An acidic, largely helical protein surface poses a particular chemical problem. Its carboxylates are costly to strip of water, and its helical backbone has already spent most of its hydrogen bonds on itself, so a binder must work mainly with side chains, satisfying the polar ones while covering the nonpolar ones. The target here, a large polyvalent protein-associated domain-containing protein from Bacteroides, presents such a surface.

The target sequence is: MKKEQIDWQAYRKELLSSLSNERLWSLGCPSGENFHLENIADLEDEIAAIDRGDFDMILEKHEEFPELFDDCLLSDSDFPTTISNNPGEN

The binder is a nanobody of 126 residues, which starts as: QVQLQESGGGLVAAGGSLRLSCAASGNTSKLGTMGWYRQAPGKERELVASINRRGRSNYADSVKGRFTISRDNAKNTVYLAMASLKPEDTAVYYCAAARLTPGLLITLPEEEIEYWGQGTQVTVSS

Predicted complex (target, then binder):
């Protein structure tokens, strides 16, 4: 999986949604108490990595599961075209 | 479209052991956390154990130290090794699975479960 194919803002949004749920669940349920906190820490680490531009950390972490990003792939319409010169070939 | 099929249930004497299997088939590439729920007669369905794609596991307090969940991602199969079985472990055991999401969540809340198996009966005689 190439980092240029991933919509990192879409992935970040999914991480935030998961983080919100994990925080809520950690308040309401003592069963499995340490796994909610582990999930929160893992989600926070990935969000921080996106914010500092360390996308390779995330790709290396999930190297075995590239399908994790299938719902966050950029399409042709998402590619920036306003900067690149179409006849430039470089 | 995933189908979950349990096997390995049955009748066992107290103190005995069983190993449940849950084979997933169909479009399994998007399966995330999987696990086992159980429901005894007259009781609510409860989480027994769950395991994420990286092999991290969670257990109900009532089964910790006696049950072990494991996962073979290549076979899309989850196992529950049950040891030191007690009559109160008698229930229908259901395999359950959630969609793969960022964060590779360890827990398996009922509202996140997308697929359920048909259930396999475990009966522990005293």
């Amino acid at each position: 999986m190439k980092k240029e194919q991933i919509d990192w803002q879409a992935y970040r949004k999914e991480l935030l949604s998961s983080l919100s749920n994990e925080r809520l669940w950690s308040l309401g349920c003592p069963s499995g108490e340490n796994f909610h906190l582990e999930n929160i820490a893992d989600l926070e680490d990935e969000i921080a990595a996106i914010d500092r531009g360390d996308f390779d950390m995330i790709l290396e972490k999930h190297e075995e599961f590239p399908e994790l990003f299938d719902d966050c792939l950029l399409s042709d319409s998402d590619f920036p075209t306003t900067i690149s010169n179409n006849p430039g070939e470089n | 479209q995933v189908q979950l099929q349990e096997s390995g249930g049955g009748l066992v004497a107290a103190g005995g052991s069983l190993r449940l299997s849950c084979a997933a088939s169909g479009n399994t590439s998007k399966l995330g956390t999987m696990g086992w729920y159980r429901q005894a007669p007259g009781k609510e369905r409860e989480l027994v154990a769950s395991i994420n794609r990286r092999g991290r596991s969670n257990y109900a307090d009532s089964v910790k130290g006696r049950f072990t969940i494991s996962r073979d991602n290549a076979k899309n199969t989850v196992y529950l090794a049950m040891a030191s079985l007690k009559p109160e472990d008698t229930a229908v055991y259901y395999c359950a699975a959630a969609r793969l999401t960022p964060g590779l969540l360890i827990t398996l809340p009922e509202e996140e479960i997308e697929y359920w198996g048909q259930g396999t009966q475990v009966t522990v005689s005293s």

Every structure and binding effect described here is computed, not measured. Residues are numbered sequentially along each chain, without an antibody numbering scheme, and CDR1, CDR2 and CDR3 are the nanobody's three binding loops. Each variant is made from the best design so far, called the current lead, and is compared with it. The starting design has no reliable placement on the target, so its residues cannot be assigned partners.

The first change, T107S, removes a methyl group from a CDR3 side chain while keeping its hydroxyl. The variant is an equivalent predicted binder, and the starting design remains the current lead. The nanobody still has no settled position from which to judge the serine.

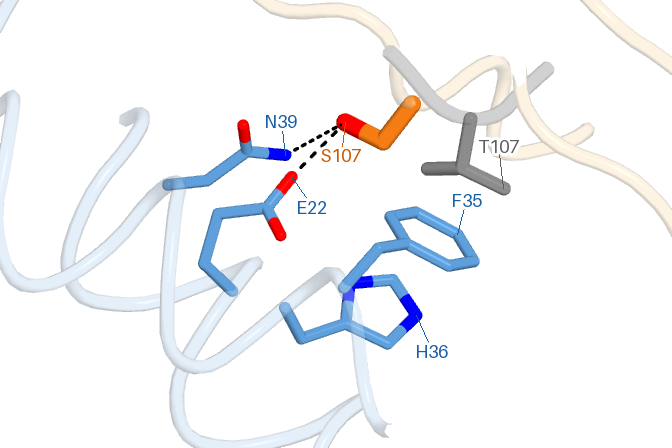
T107S is shown near target E22, F35, H36 and N39, with the old side chain in gray, the new one in orange and target residues in blue. Only one of the repeated predictions is pictured each time, with dashes for its possible hydrogen bonds; only those that persist from model to model count as bonds in the text.

Also in CDR3, L100F trades a branched aliphatic side chain for an aromatic ring. Predicted binding stays about the same. The extra nonpolar surface is not enough to define a binding mode.

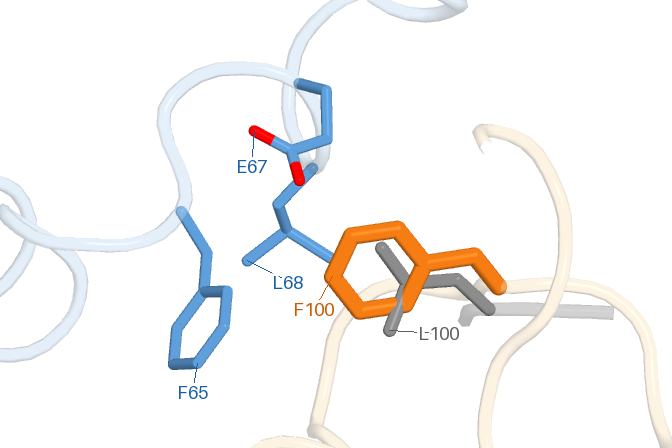
L100F is shown with target F65, E67 and L68.

In CDR1, K30D turns a positive charge into a negative one. The result is neither a better nor a poorer predicted binder, and its placement remains uncertain. An acidic target might be expected to penalize this reversal, but there may be no organized interface to disturb.

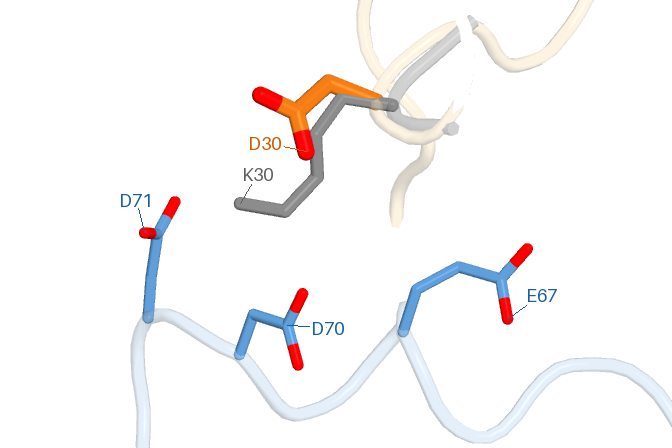
K30D appears beside target E67, D70 and D71.

Next door, S29A takes the hydroxyl off a CDR1 serine. This gives a comparable predicted binder, again with no dependable contacts to interpret.

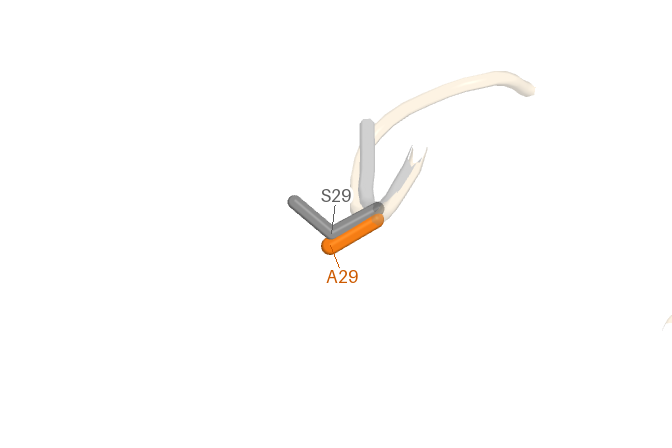
S29A is shown with no target residue close enough to draw.

R53N replaces a long, cationic CDR2 side chain with a short, neutral amide. As a predicted binder, the variant is level with the current lead. Since neither docks convincingly, the tie says little about the value of arginine in a formed complex.

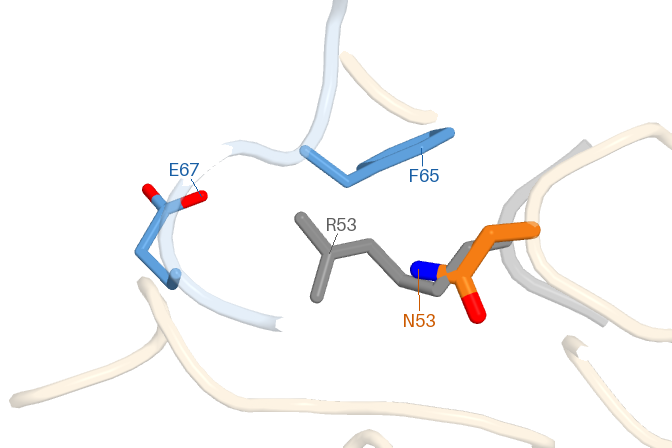
R53N is drawn with target F65 and E67.

P102N exchanges a CDR3 proline for a polar residue with a freer backbone. The prediction hardly moves, and the added freedom brings no definite placement.

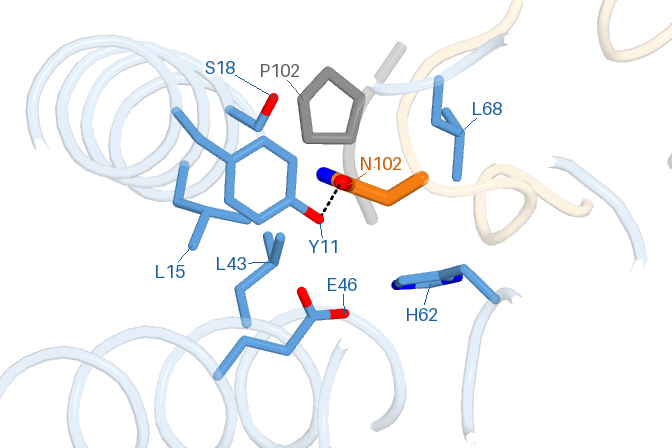
P102N is shown among target Y11, L15, S18, L43, E46, H62 and L68.

S29L puts a larger, hydrophobic side chain into CDR1. It makes a similar predicted binder, so the starting design is still the current lead. Neither alanine nor leucine at this position settles the nanobody onto the target.

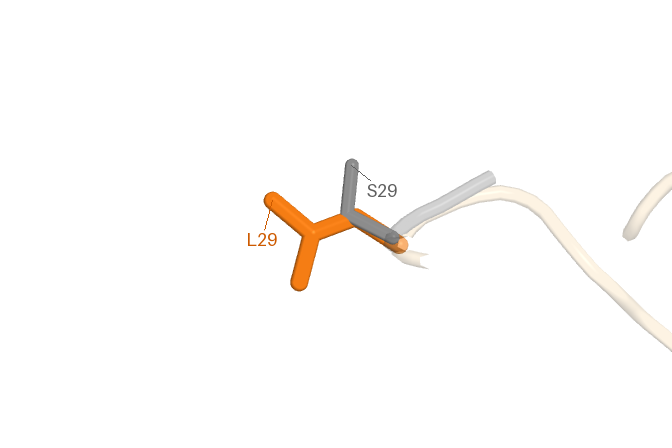
S29L is shown without target residues, as none lies near enough.

L105P replaces a CDR3 leucine with proline, whose ring closes onto its own backbone nitrogen. The variant is a better predicted binder and becomes the current lead. The nanobody now takes a definite position, although P105 only grazes target E22 and N39. So little contact suggests an indirect benefit: proline restricts backbone rotation and may hold the loop in a shape that fits the site.

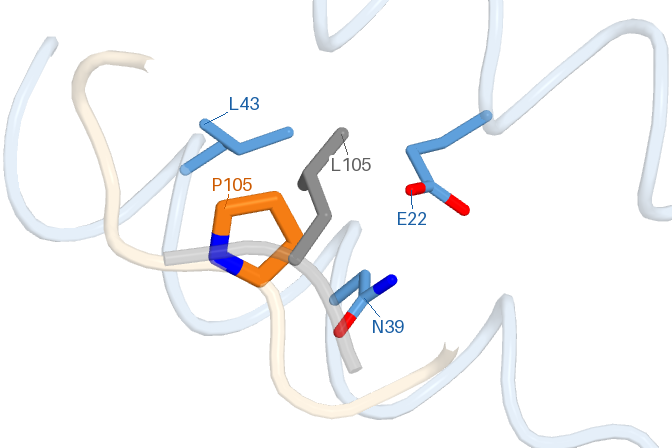
L105P appears with target E22, N39 and L43.

With P105 in place, E112R reverses the charge of a CDR3 glutamate that rests against target W25. This produces a far better predicted binder, and the change is carried forward. R112 has no stable partner, but the nanobody shifts on the target. Binder R56 gains packing against target F35 and a salt bridge to target E38, while binder K30 switches its salt bridge from target D71 to D70. Binder N58 and P109 come away from target F35 and W25, respectively. A better charge match to the acidic target is a plausible cause, though it cannot be separated from the repositioning.

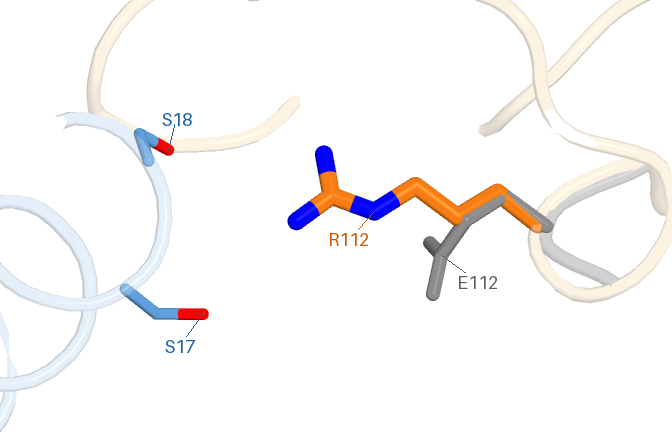
E112R is shown near target S17 and S18, with the old binder laid onto the new pose.

G103N adds a side chain to a CDR3 glycine that lightly brushes target L15, S18, N39 and L43. The variant is a far poorer predicted binder and is set aside. It no longer has a reliable placement. Glycine probably suits this spot because the loop passes too close to the target helices to admit an amide side chain, or because it needs glycine's unusual range of backbone angles.

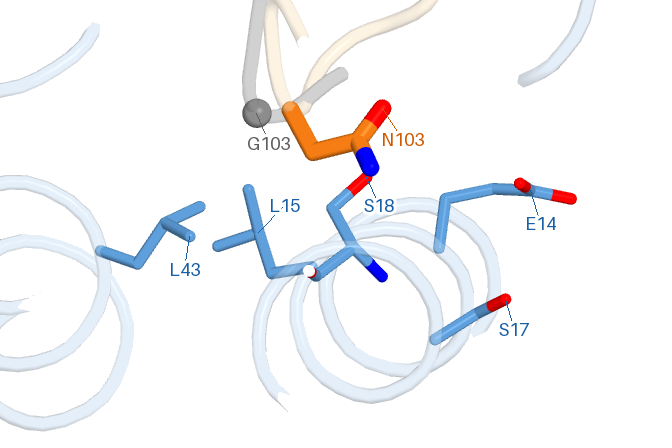
G103N is laid onto the earlier design's pose, among target E14, L15, S17, S18 and L43.

I106K puts a charged amine where a CDR3 isoleucine lies against target F35, H36 and N39 and hydrogen bonds through its backbone to target E22. A much poorer predicted binder results, with no trustworthy docking. The likely problem is that lysine removes compact hydrophobic packing and brings a charge into a partly covered patch. A target's overall acidity does not make every position welcome a cation.

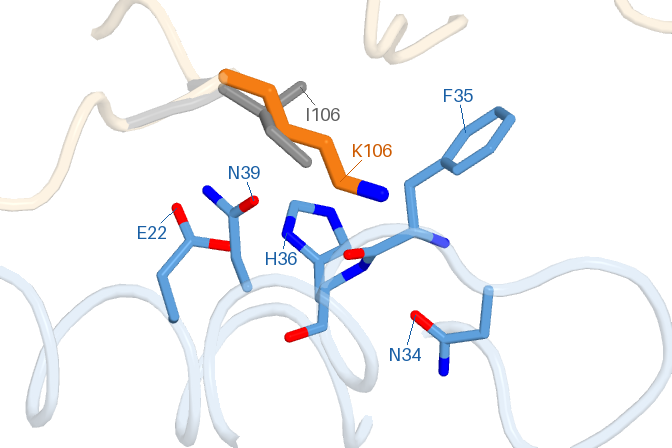
I106K is laid onto the earlier design's pose, beside target E22, N34, F35, H36 and N39.

P105L restores the original leucine in place of the proline, which in the current lead skims target S18, E22 and N39. The reversion is a poorer predicted binder, so proline stays. Leucine makes only glancing contact with target S18, N21 and E22. Meanwhile, binder L104 and R56 lose their hydrogen bonds to target N39, and R56 leaves target F35. Losses beyond the changed residue support the idea that proline organizes its surroundings.

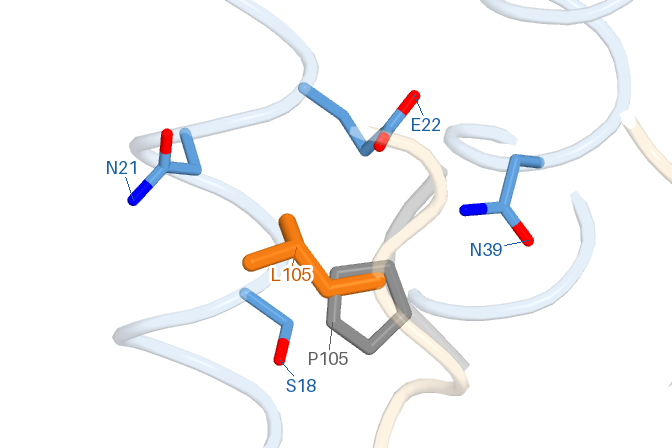
P105L is drawn with target S18, N21, E22 and N39.

P105F places a large aromatic ring at the same lightly touching position. This variant is a far poorer predicted binder than the current lead. Phenylalanine does pack against target S18, E22, N39 and L43, but the nanobody moves. Binder R56 loses its contacts with target F35 and N39, binder R54 and N58 settle against target K61 and F35, and binder K30 returns from target D70 to D71. More local contact apparently cannot make up for a disturbed loop.

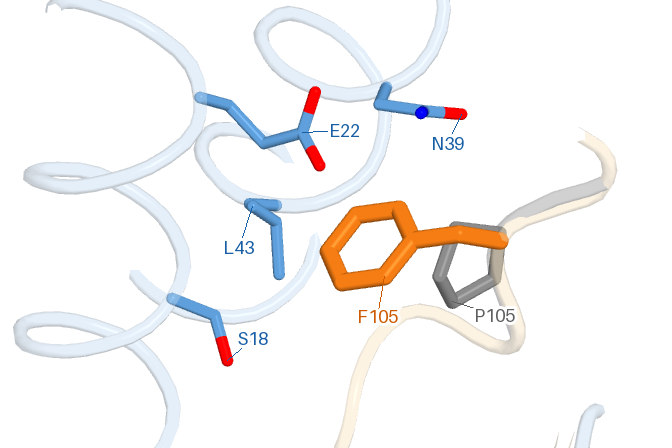
P105F is shown with target S18, E22, N39 and L43, with the old binder laid onto the new pose.

L104N substitutes a polar amide for a CDR3 leucine whose backbone hydrogen bonds to target N39. Predicted binding is much poorer, and the leucine is retained. N104 keeps only a faint contact with target N39, and binder R56 loses its bonds to target N39 and D42, although binder R112 gains a hydrogen bond to target S18. A backbone bond can thus depend on the side chain, perhaps because leucine helps seat this stretch of the loop.

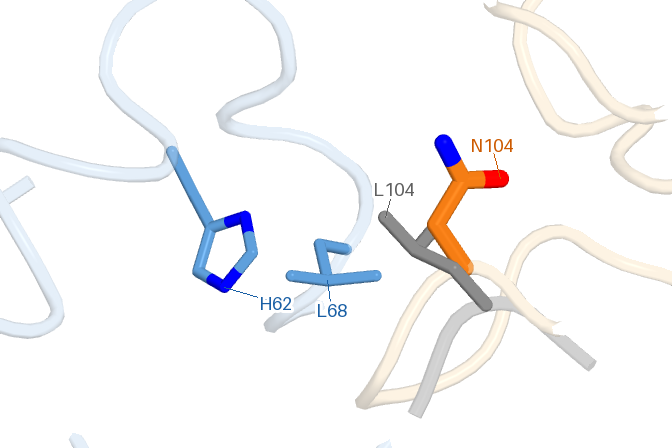
L104N appears with target H62 and L68.

P102W introduces the largest side chain where a CDR3 proline nestles against target Y11 and E14 and makes a backbone hydrogen bond to target S18. The outcome is a far poorer predicted binder that lacks a settled position. The indole is probably too bulky for the space, and the loop also loses a backbone restraint.

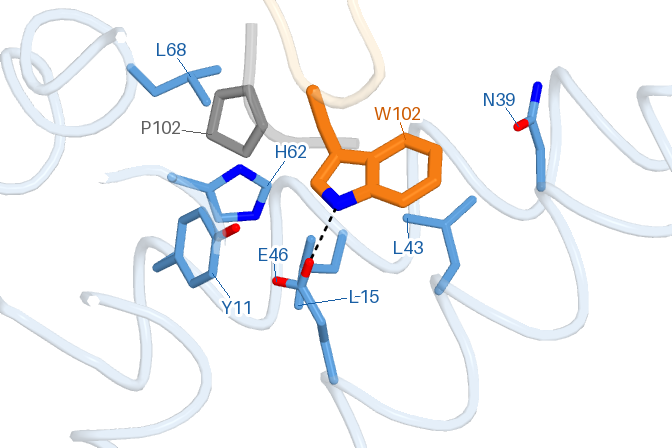
P102W is shown among target Y11, L15, N39, L43, E46, H62 and L68.

R56Q neutralizes a CDR2 arginine that lies on target F35, forms salt bridges with target E38 and D42, and hydrogen bonds to target N39. The variant is a comparable predicted binder, and the current lead stands. Glutamine keeps only the packing on F35. Elsewhere, binder P109 meets target W25, binder R112 bonds to the backbone of target S17, and binder R54 approaches the like charge of target K61. Either the new contacts compensate, or the salt bridges contribute little, as is common for ion pairs exposed to water.

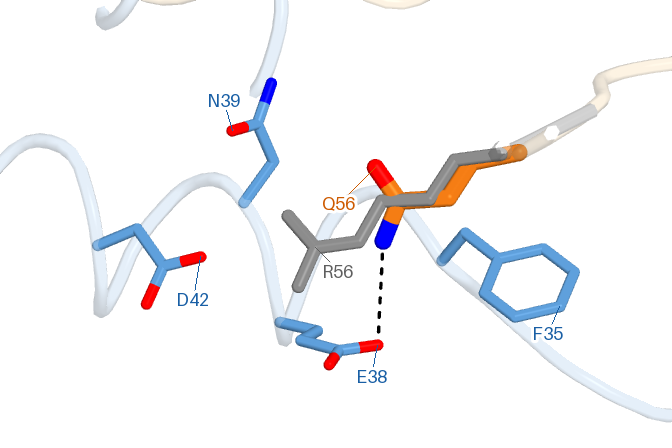
R56Q is drawn with target F35, E38, N39 and D42.

T107S is now made in a design carrying P105 and R112, where the threonine leans on target W25. The variant is a far better predicted binder and takes over as the current lead. S107 packs against target N21 and W25 and hydrogen bonds to target E22 through both backbone and side chain. Binder G103 gains a backbone bond to target N39, and binder P105 and P109 close onto target E22 and W25. The links from binder K30 to target D70 and from binder R56 to target N39 are lost.

Removing the methyl group seems to let the loop sit closer and aim its hydroxyl at the glutamate. The same change makes no difference in the starting design, presumably because so fine an adjustment matters only once the loop is seated.

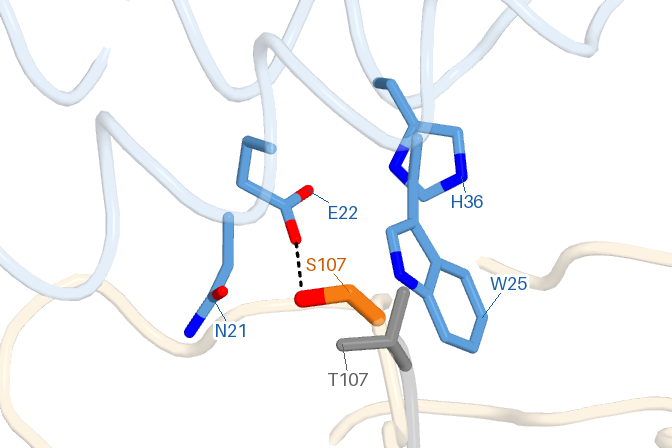
T107S appears with target N21, E22, W25 and H36.

P102E brings in a carboxylate where the proline now contacts target Y11, E14 and L15 and keeps its backbone bond to target S18. This makes a much poorer predicted binder, with no dependable placement. Repulsion from target E14 may contribute, but tryptophan is also damaging here, so the shared cause is more likely the loss of a compact, rigid ring. Asparagine was probably tolerated earlier because that design had no defined interface to lose.

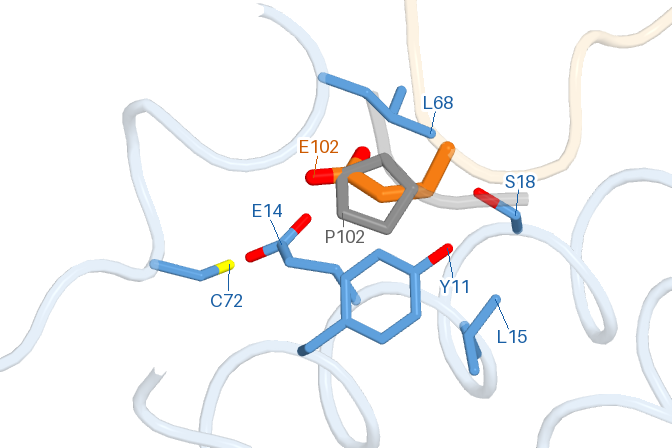
P102E is shown among target Y11, E14, L15, S18, L68 and C72.

P105G removes the ring that now rests against target S18 and E22. The variant is a far poorer predicted binder and is not kept. Glycine only brushes target N39. Binder L47 loses target W25, and binder N58 moves from target H36 to F35, while binder K30 and L104 gain contacts with target D70 and H62. Since leucine, phenylalanine and glycine all fall short of proline, backbone restraint is a likelier explanation than size alone.

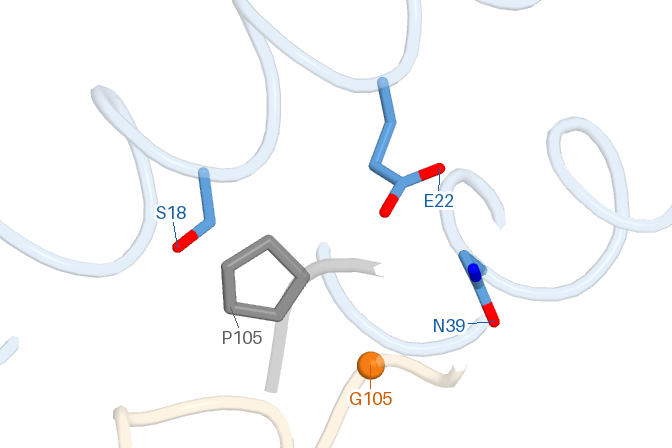
P105G is drawn with target S18, E22 and N39.

The best design overall carries L105P, T107S and E112R, all in CDR3. It is a far better predicted binder than the start, and its interface is modelled with confidence.

Its sequence is: QVQLQESGGGLVAAGGSLRLSCAASGNTSKLGTMGWYRQAPGKERELVASINRRGRSNYADSVKGRFTISRDNAKNTVYLAMASLKPEDTAVYYCAAARLTPGLPISLPEERIEYWGQGTQVTVSS

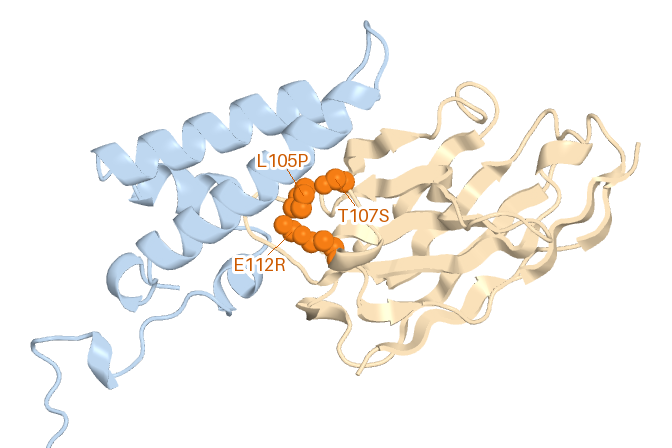
The whole final complex is shown with the target in pale blue, the binder in pale orange and the side chains that differ from the start as orange spheres.

Against this target, the predictions favor a precisely shaped CDR3 from binder position 102 to 107. They call for compact proline at 102 against target Y11, E14 and L15, then glycine at 103 and leucine at 104, whose backbones both bond to target N39. Proline at 105 appears to set the loop's shape, hydrophobic isoleucine at 106 covers target F35 and H36, and a small serine at 107 bonds to target E22 beside W25. At 112, arginine is preferred to glutamate, and in the final model it hydrogen bonds to target S17.

Around this core, positive binder residues meet the target's acids: K30 and R99 pair with D71, R53 with E67, and R56 with D42. Binder L47, in the framework, and P109 pack against target W25, while binder R53, R54 and L100 cover the target's F65 to L68 stretch. The individual worth of these outer contacts is less certain, and R56 can become glutamine at little predicted cost. What the predictions disfavor is bulk or negative charge at 102, an added side chain such as asparagine's at 103, polar or charged replacements at 104 and 106, and giving up proline at 105, even for a residue that touches more of the target.